# Designing a minibinder against an HTH cro/C1-type protein

The binding site on this HTH cro/C1-type domain-containing protein from Rhizobiaceae posed a mixed chemical problem. Nonpolar side chains, which favor burial, lay among charges and polar loop backbones, which are costly to bury without a partner. No binding was measured; every outcome was inferred from predicted structures.

Target sequence: MLIAPSTILKAAREFLGLSQDQVEALLGISRKTVQRVERGDPVIEHYVLRLQLFYEENGIEFVPPANEKGWGIFNHNTRDDPLRLNRLPEVKTERKKMRKPVEKALTEKW

Starting 82-residue minibinder: MRKIEDYNMILLTIPPNADPKTFKDIKIGLGPNPTPRVLRGFKRVLKDAKKLAKKYGMKLHLLPPEELEKVYKEFKEAAENQ

Folding the sequences together gives this model.
Amino acid sequence: MLIAPSTILKAAREFLGLSQDQVEALLGISRKTVQRVERGDPVIEHYVLRLQLFYEENGIEFVPPANEKGWGIFNHNTRDDPLRLNRLPEVKTERKKMRKPVEKALTEKW
Amino acid sequence: MRKIEDYNMILLTIPPNADPKTFKDIKIGLGPNPTPRVLRGFKRVLKDAKKLAKKYGMKLHLLPPEELEKVYKEFKEAAENQ
Repeated sequence: MLIAPSTILKAAREFLGLSQDQVEALLGISRKTVQRVERGDPVIEHYVLRLQLFYEENGIEFVPPANEKGWGIFNHNTRDDPLRLNRLPEVKTERKKMRKPVEKALTEKW
Repeated sequence: MRKIEDYNMILLTIPPNADPKTFKDIKIGLGPNPTPRVLRGFKRVLKDAKKLAKKYGMKLHLLPPEELEKVYKEFKEAAENQ
């Protein structure tokens, strides 16, 4: 699997209608790390792979360059499978719905 | 190969009558009857695509919905023939 460039990963998040804060809430990757990935700043490759796989699990297909075509991004959540997006939060509320109390109990750190 | 300069554009689709002059252009399309979430995401990606097209002197093409599946197959076939 080729790692998609920063602008392609930003497009993937935006195709899913997710804010950087929502990606943080869903994956546990800090918003600042998401910003660094999307700016092309150095970041541990593991975080880039986690983002790319998350987007793929949610209907984004990345097609690497071939035959003079650049990167392709295809959002399979248009008319073909809109139910997949029902599990993602909407980007319109000032308050996030968080499960911090349960997650704090499950994590090693307060 | 992983830098934006190596790819020089973001491509989503190509036209059905693949014009060699458009192979490196940015193509973007939205399927029919999008949900509000899909529409909102499309609008943001379109805004970014316009910035990239201006920055690199590329043409931005808005594709009609009926062309998306055909162009998707063309991308997949090209990738399989690598």

Initially, the binder's first helix lay against target A11, E14 and F15, with binder R37 hydrogen-bonded to target backbone and salt bridges reaching target K10 and E90. Its second helix covered target E61, V63 and F74. A script chose the mutations, and each variant was built on and compared with the best design so far, the baseline. Below, target residues are labelled as such; all others belong to the binder.

## 1. V38T+D48Q

With V38T+D48Q, predicted affinity worsened sharply. In the first helix, neutral Q48 gave up the salt bridge to target K10 and lay against target F15 and G17, while position 38 stayed marginal. The binder shifted, and R37 lost hydrogen bonds to the backbone of target L16 and L88. Removing the charge may have let the helix slide, although V38T could have contributed.

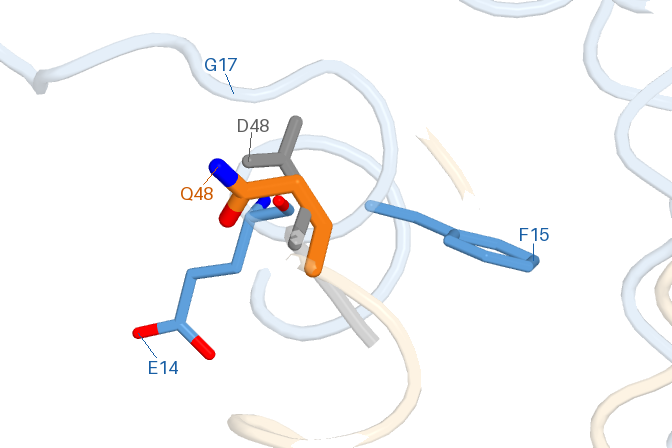
D48Q near target E14, F15 and G17, with the old side chain gray, the new one orange and target residues blue. Each close-up shows one of several predicted models, with close polar atoms joined by dashes; the text follows the consensus of the predictions, so the two can differ.

## 2. L30R+H61F

L30R+H61F seemed to enhance modelled affinity and became the baseline. Neither strand position had steady target contact before or after. The binder nevertheless moved, so that R2 hydrogen-bonded to target H76 and the N8 backbone paired with target N75. Any benefit was presumably indirect.

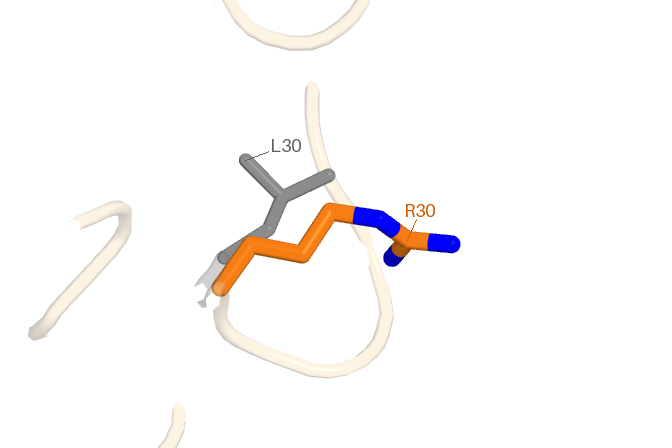
L30R, with no target residue near enough to draw.

## 3. R44F+V45I

What R44F+V45I did to predicted binding was reduce it severely, leaving no reliable placement on the target. In the first helix, R44 had rested on target E14, and V45 on target A11, E14 and F15. An aromatic ring beside a carboxylate, or extra bulk in a snug contact, might have been responsible.

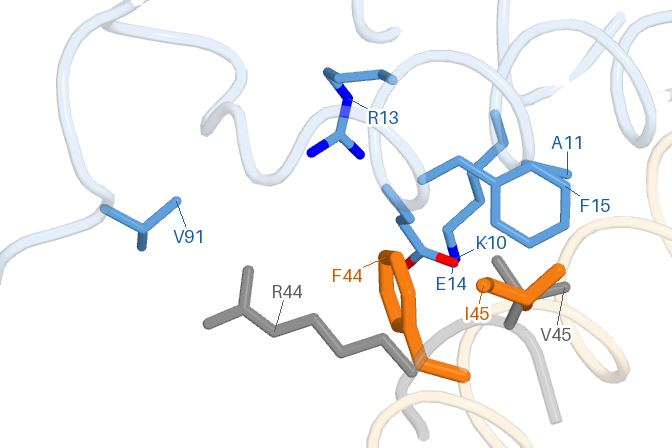
R44F+V45I laid onto the earlier pose, near target A11, E14 and F15.

## 4. D48W+E74K

The modelled interface after D48W+E74K was plausibly less stable. W48 packed on target T7 in place of the bridge to target K10, and K74, in the second helix, lost the bridge to target K69. A new ion pair between R44 and target E14 apparently did not compensate for removing both acids.

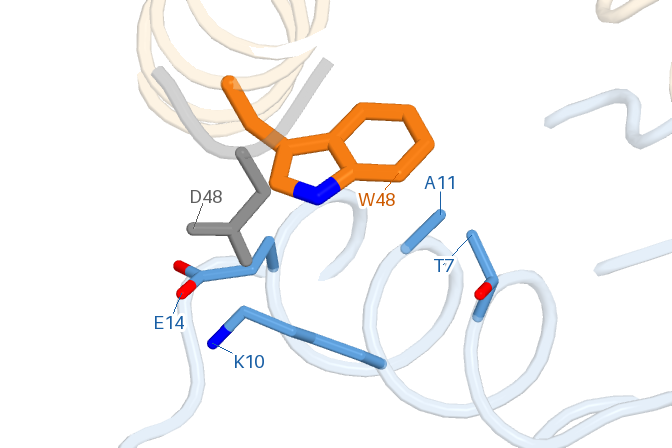
D48W beside target T7, K10, A11 and E14.

## 5. I10Y+R40E

The I10Y+R40E variant was predicted to be a far weaker binder, with no dependable pose. I10, in the first strand, had only grazed target I73 and F74, whereas R40, in the first helix, had paired with target E90. Turning that attraction into repulsion was a likely cause, though the larger tyrosine was not tested alone.

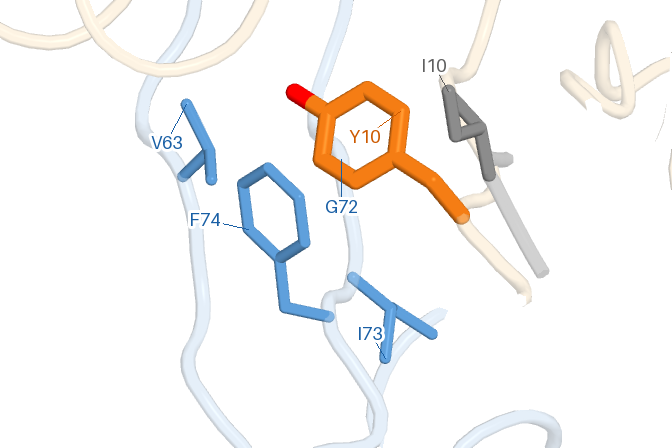
I10Y near target V63, G72, I73 and F74.

## 6. M9I+G41N

For M9I+G41N, computed affinity fell steeply. Strand residue M9 had brushed target F15, I73 and F74, and helix residue G41 target E14 and F15. The binder adopted a different pose, with I9 just reaching target I73 and N41 target P82. Possibly the original arrangement had no room for a side chain at position 41.

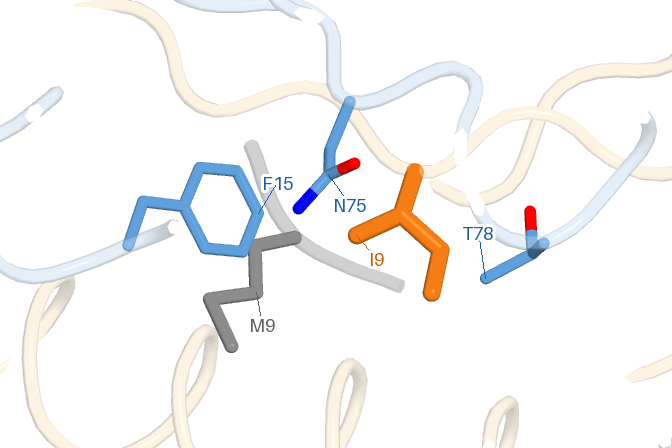
M9I near target F15, N75 and T78.

## 7. R44H+L52M+A78R+Q82K

R44H+L52M+A78R+Q82K appeared to diminish predicted affinity. H44 and M52 preserved the first helix's contacts with target E14 and T7. In the second helix, R78 replaced a marginal alanine and hydrogen-bonded to the backbone of target P64 and G70, but terminal K82 left target A66, and R2 left target H76. These mixed changes identified no single cause.

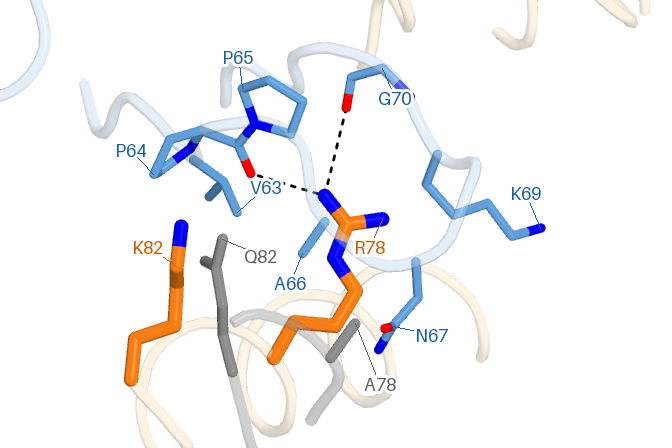
A78R+Q82K beside target P64, A66 and G70.

## 8. K27F+Y56E

The effect of K27F+Y56E on predicted binding was to improve it, and the variant became the baseline. K27, in the second strand, had made no steady contact. F27 packed on target V63, G72, I73 and F74, and its backbone paired with target W71 and I73. As the binder shifted, D25 bonded to the backbone of target G70 and I28 met target F15 and I73, while R2 released target H76.

A phenyl ring can cover nonpolar surface without burying a charge, which plausibly favored this strand pairing. Helix position 56 stayed out of contact, but its share was not isolated.

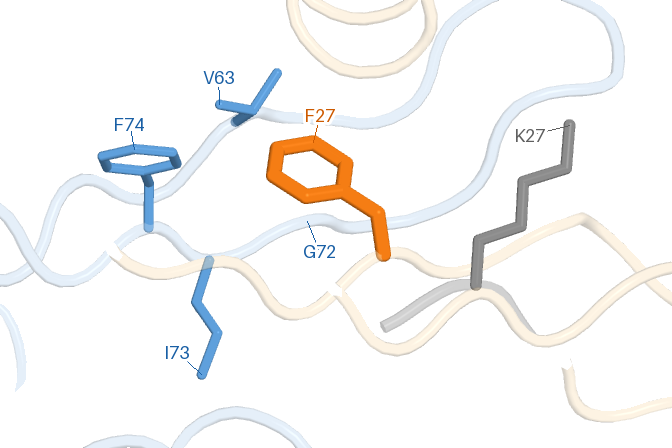
K27F against target V63, G72, I73 and F74.

## 9. F23P+R30Y

F23P+R30Y left an interface predicted to be much less stable. Loop position 23 had no steady contact either way, and Y30 lost the arginine's slight touch on target F15, F74 and N75. The pose moved, breaking the backbone bonds from D25 to target G70 and from F27 to target W71. Proline may have distorted the approach to the second strand.

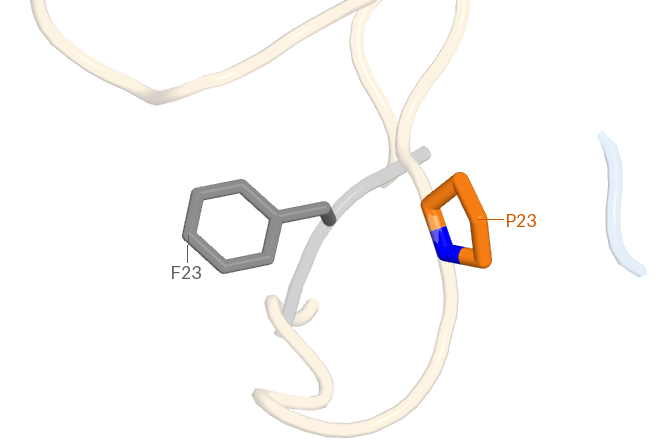
F23P, with no target residue within drawing range.

## 10. K24E+F42I

Modelled with the target, K24E+F42I was seemingly a much weaker binder. Loop residue K24 had skimmed target E68 and G70, and helix residue F42 had packed on target F15; neither replacement held a steady contact. F27 also left target V63. Lost aromatic packing and repulsion from target E68 were both plausible causes.

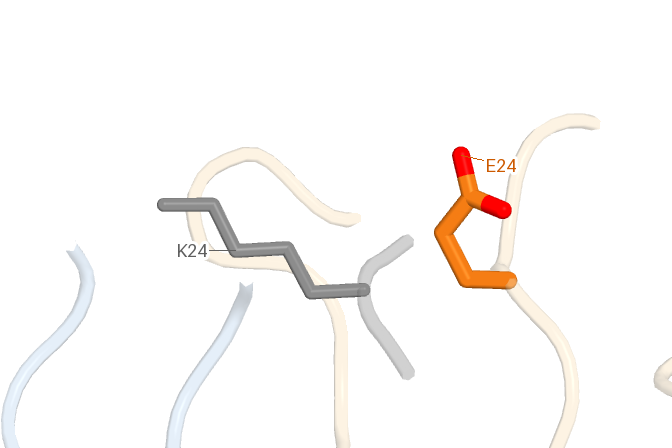
K24E, with no target residue close enough to appear.

## 11. L46F+L62V

Predicted affinity dropped markedly with L46F+L62V. Neither position, in the first helix and third strand respectively, engaged the target steadily before or after. Yet the binder shifted, separating D25 from target G70 and F27 from target V63 and W71. Altered packing within the binder was a possible explanation.

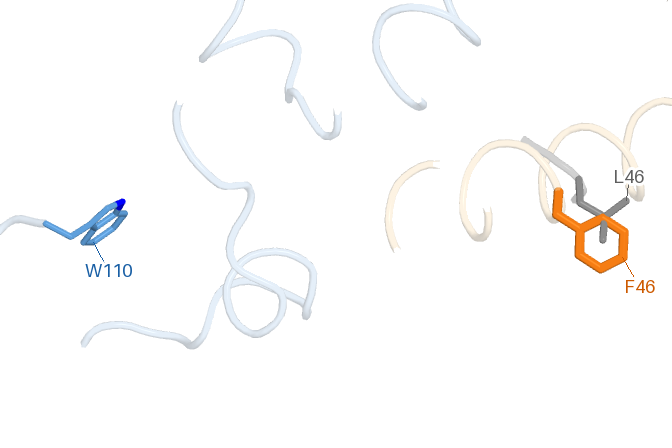
L46F with target W110.

## 12. D25E+P34I

D25E+P34I seemed to weaken computed affinity greatly. These loop positions lost their backbone hydrogen bonds to target G70 and R79, respectively, and F27 slipped off target V63, W71 and G72. Since the lost bonds belonged to the main chain, the original side chains may have served by shaping the loops.

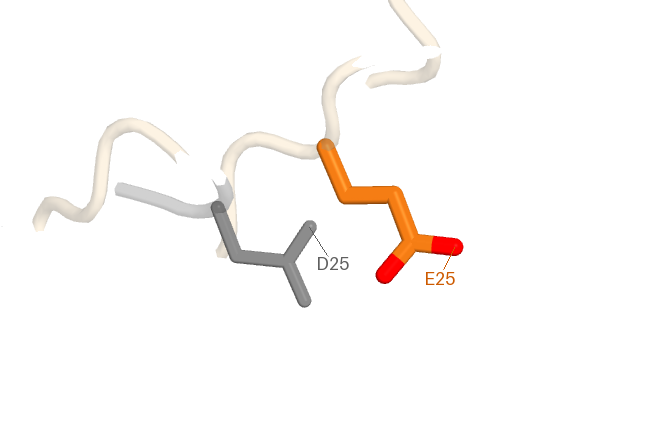
D25E, with no target residue nearby to show.

## 13. F27L+V38H

What F27L+V38H did to modelled binding was lower it substantially. L27 retained the backbone bonds to target W71 and I73 and the packing on target F74, but no longer packed on target V63, G72 or I73. H38 exchanged the valine's contacts with target N75 and N77 for target T78 and L85, and P34 lost its bond to target R79. Leucine probably covered too little surface, though histidine may also have displaced the neighboring loop.

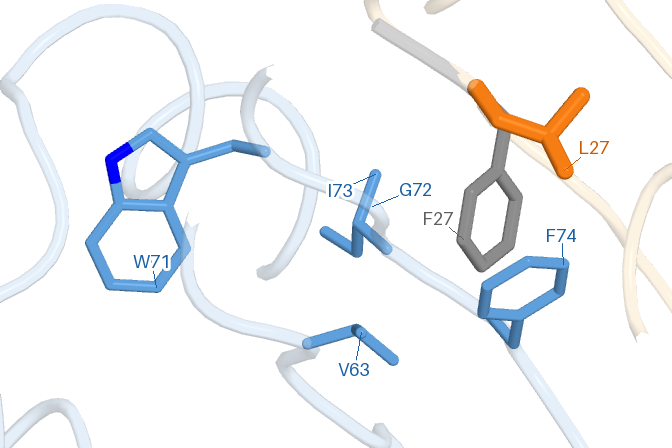
F27L beside target V63, W71, G72, I73 and F74.

## 14. E74Y+A79R

After E74Y+A79R, the predicted interface was far less stable. In the second helix, Y74 turned a by then faint contact with target K69 into packing and a hydrogen bond, and R79 lay on target P64 as alanine had. However, the binder shifted, and D25 and F27 lost their bonds to target G70 and W71. The bulkier helix may have gained its contact at the strand's expense.

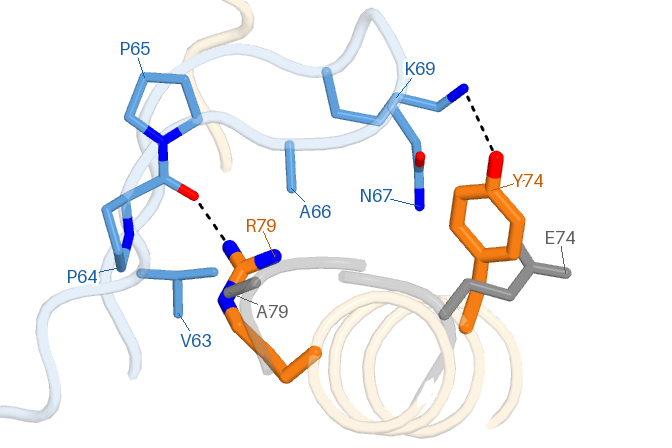
E74Y+A79R near target P64, A66 and K69.

## 15. T13R+F23L+D48E+M58R

The T13R+F23L+D48E+M58R variant was predicted to be a stronger binder and became the baseline. Strand position 13 and loop positions 23 and 58 remained without steady contact. E48 kept the bridge to target K10 and added packing against it, although it still lay near the like charge of target E14. K24 also gained contact with target N67. Glutamate's longer reach may have helped, but no mutation was isolated.

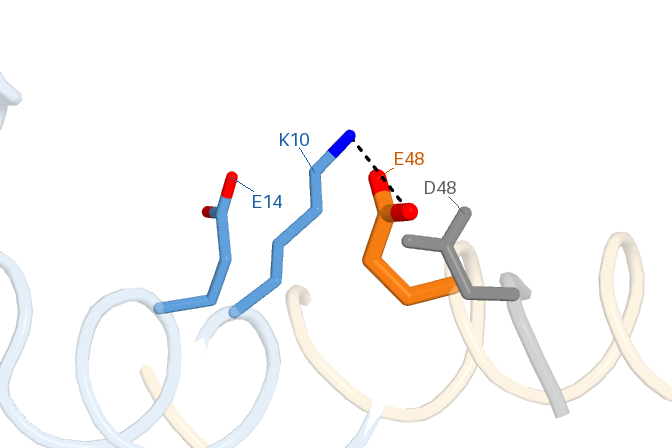
D48E with target K10 and E14.

## 16. N33Q+R37K

With N33Q+R37K, predicted affinity deteriorated severely, and no trustworthy pose emerged. The backbone of loop residue N33 had paired with target R79. R37 had hydrogen-bonded to the backbone of target L16, L85, L88 and P89. Lysine keeps the charge but lacks the broad guanidinium group that can span several carbonyls, a likely explanation, although N33Q could also have disturbed the loop.

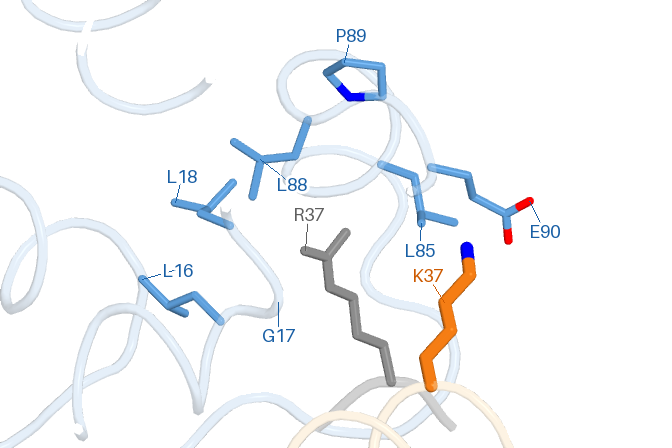
R37K among target L16, L85, L88, P89 and E90.

## What the predictions favored

The best design was variant 15, which carried L30R+H61F, K27F+Y56E and T13R+F23L+D48E+M58R. Its interface was modelled with confidence, and it was predicted to bind far better than the starting design.

Final sequence: MRKIEDYNMILLRIPPNADPKTLKDIFIGRGPNPTPRVLRGFKRVLKEAKKLAKKEGRKLFLLPPEELEKVYKEFKEAAENQ

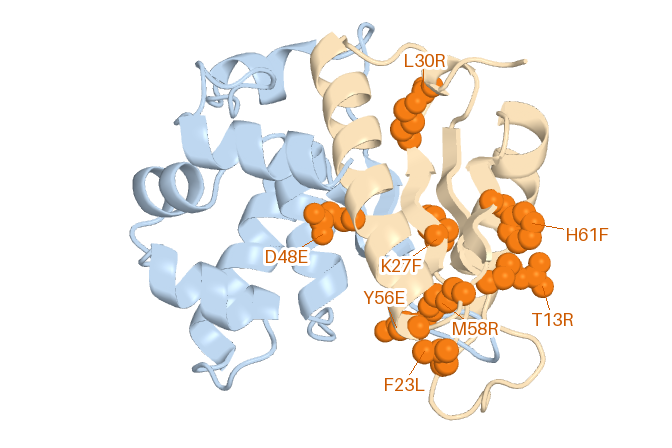
The final complex, with the target pale blue, the binder pale orange and side chains that differ from the start as orange spheres.

Because mutations always came in groups, preferences at single positions remained inferences. The predictions favored a binder strand paired through F27 and G29 with the backbone of target W71, I73 and N75. Position 27 suited an aromatic ring over target V63 to F74, while I28, F42 and V45 supplied nonpolar cover for target F15. D25, N33 and P34 provided flanking backbone bonds.

In the first helix, the models favored arginine at 37 for the target's backbone carbonyls, positive side chains at 40 and 44 near target E90, and an acid at 48 for target K10. In the second, Y72 and K76 met target E61, and acidic E74 met target K69.

The predictions argued against removing or reversing these charges, adding bulk at 41, 45, 74 or 79, and reshaping the loops around the paired strand. Even residues away from the target called for caution, and added contacts did not rescue variants in which that strand lost part of its pairing.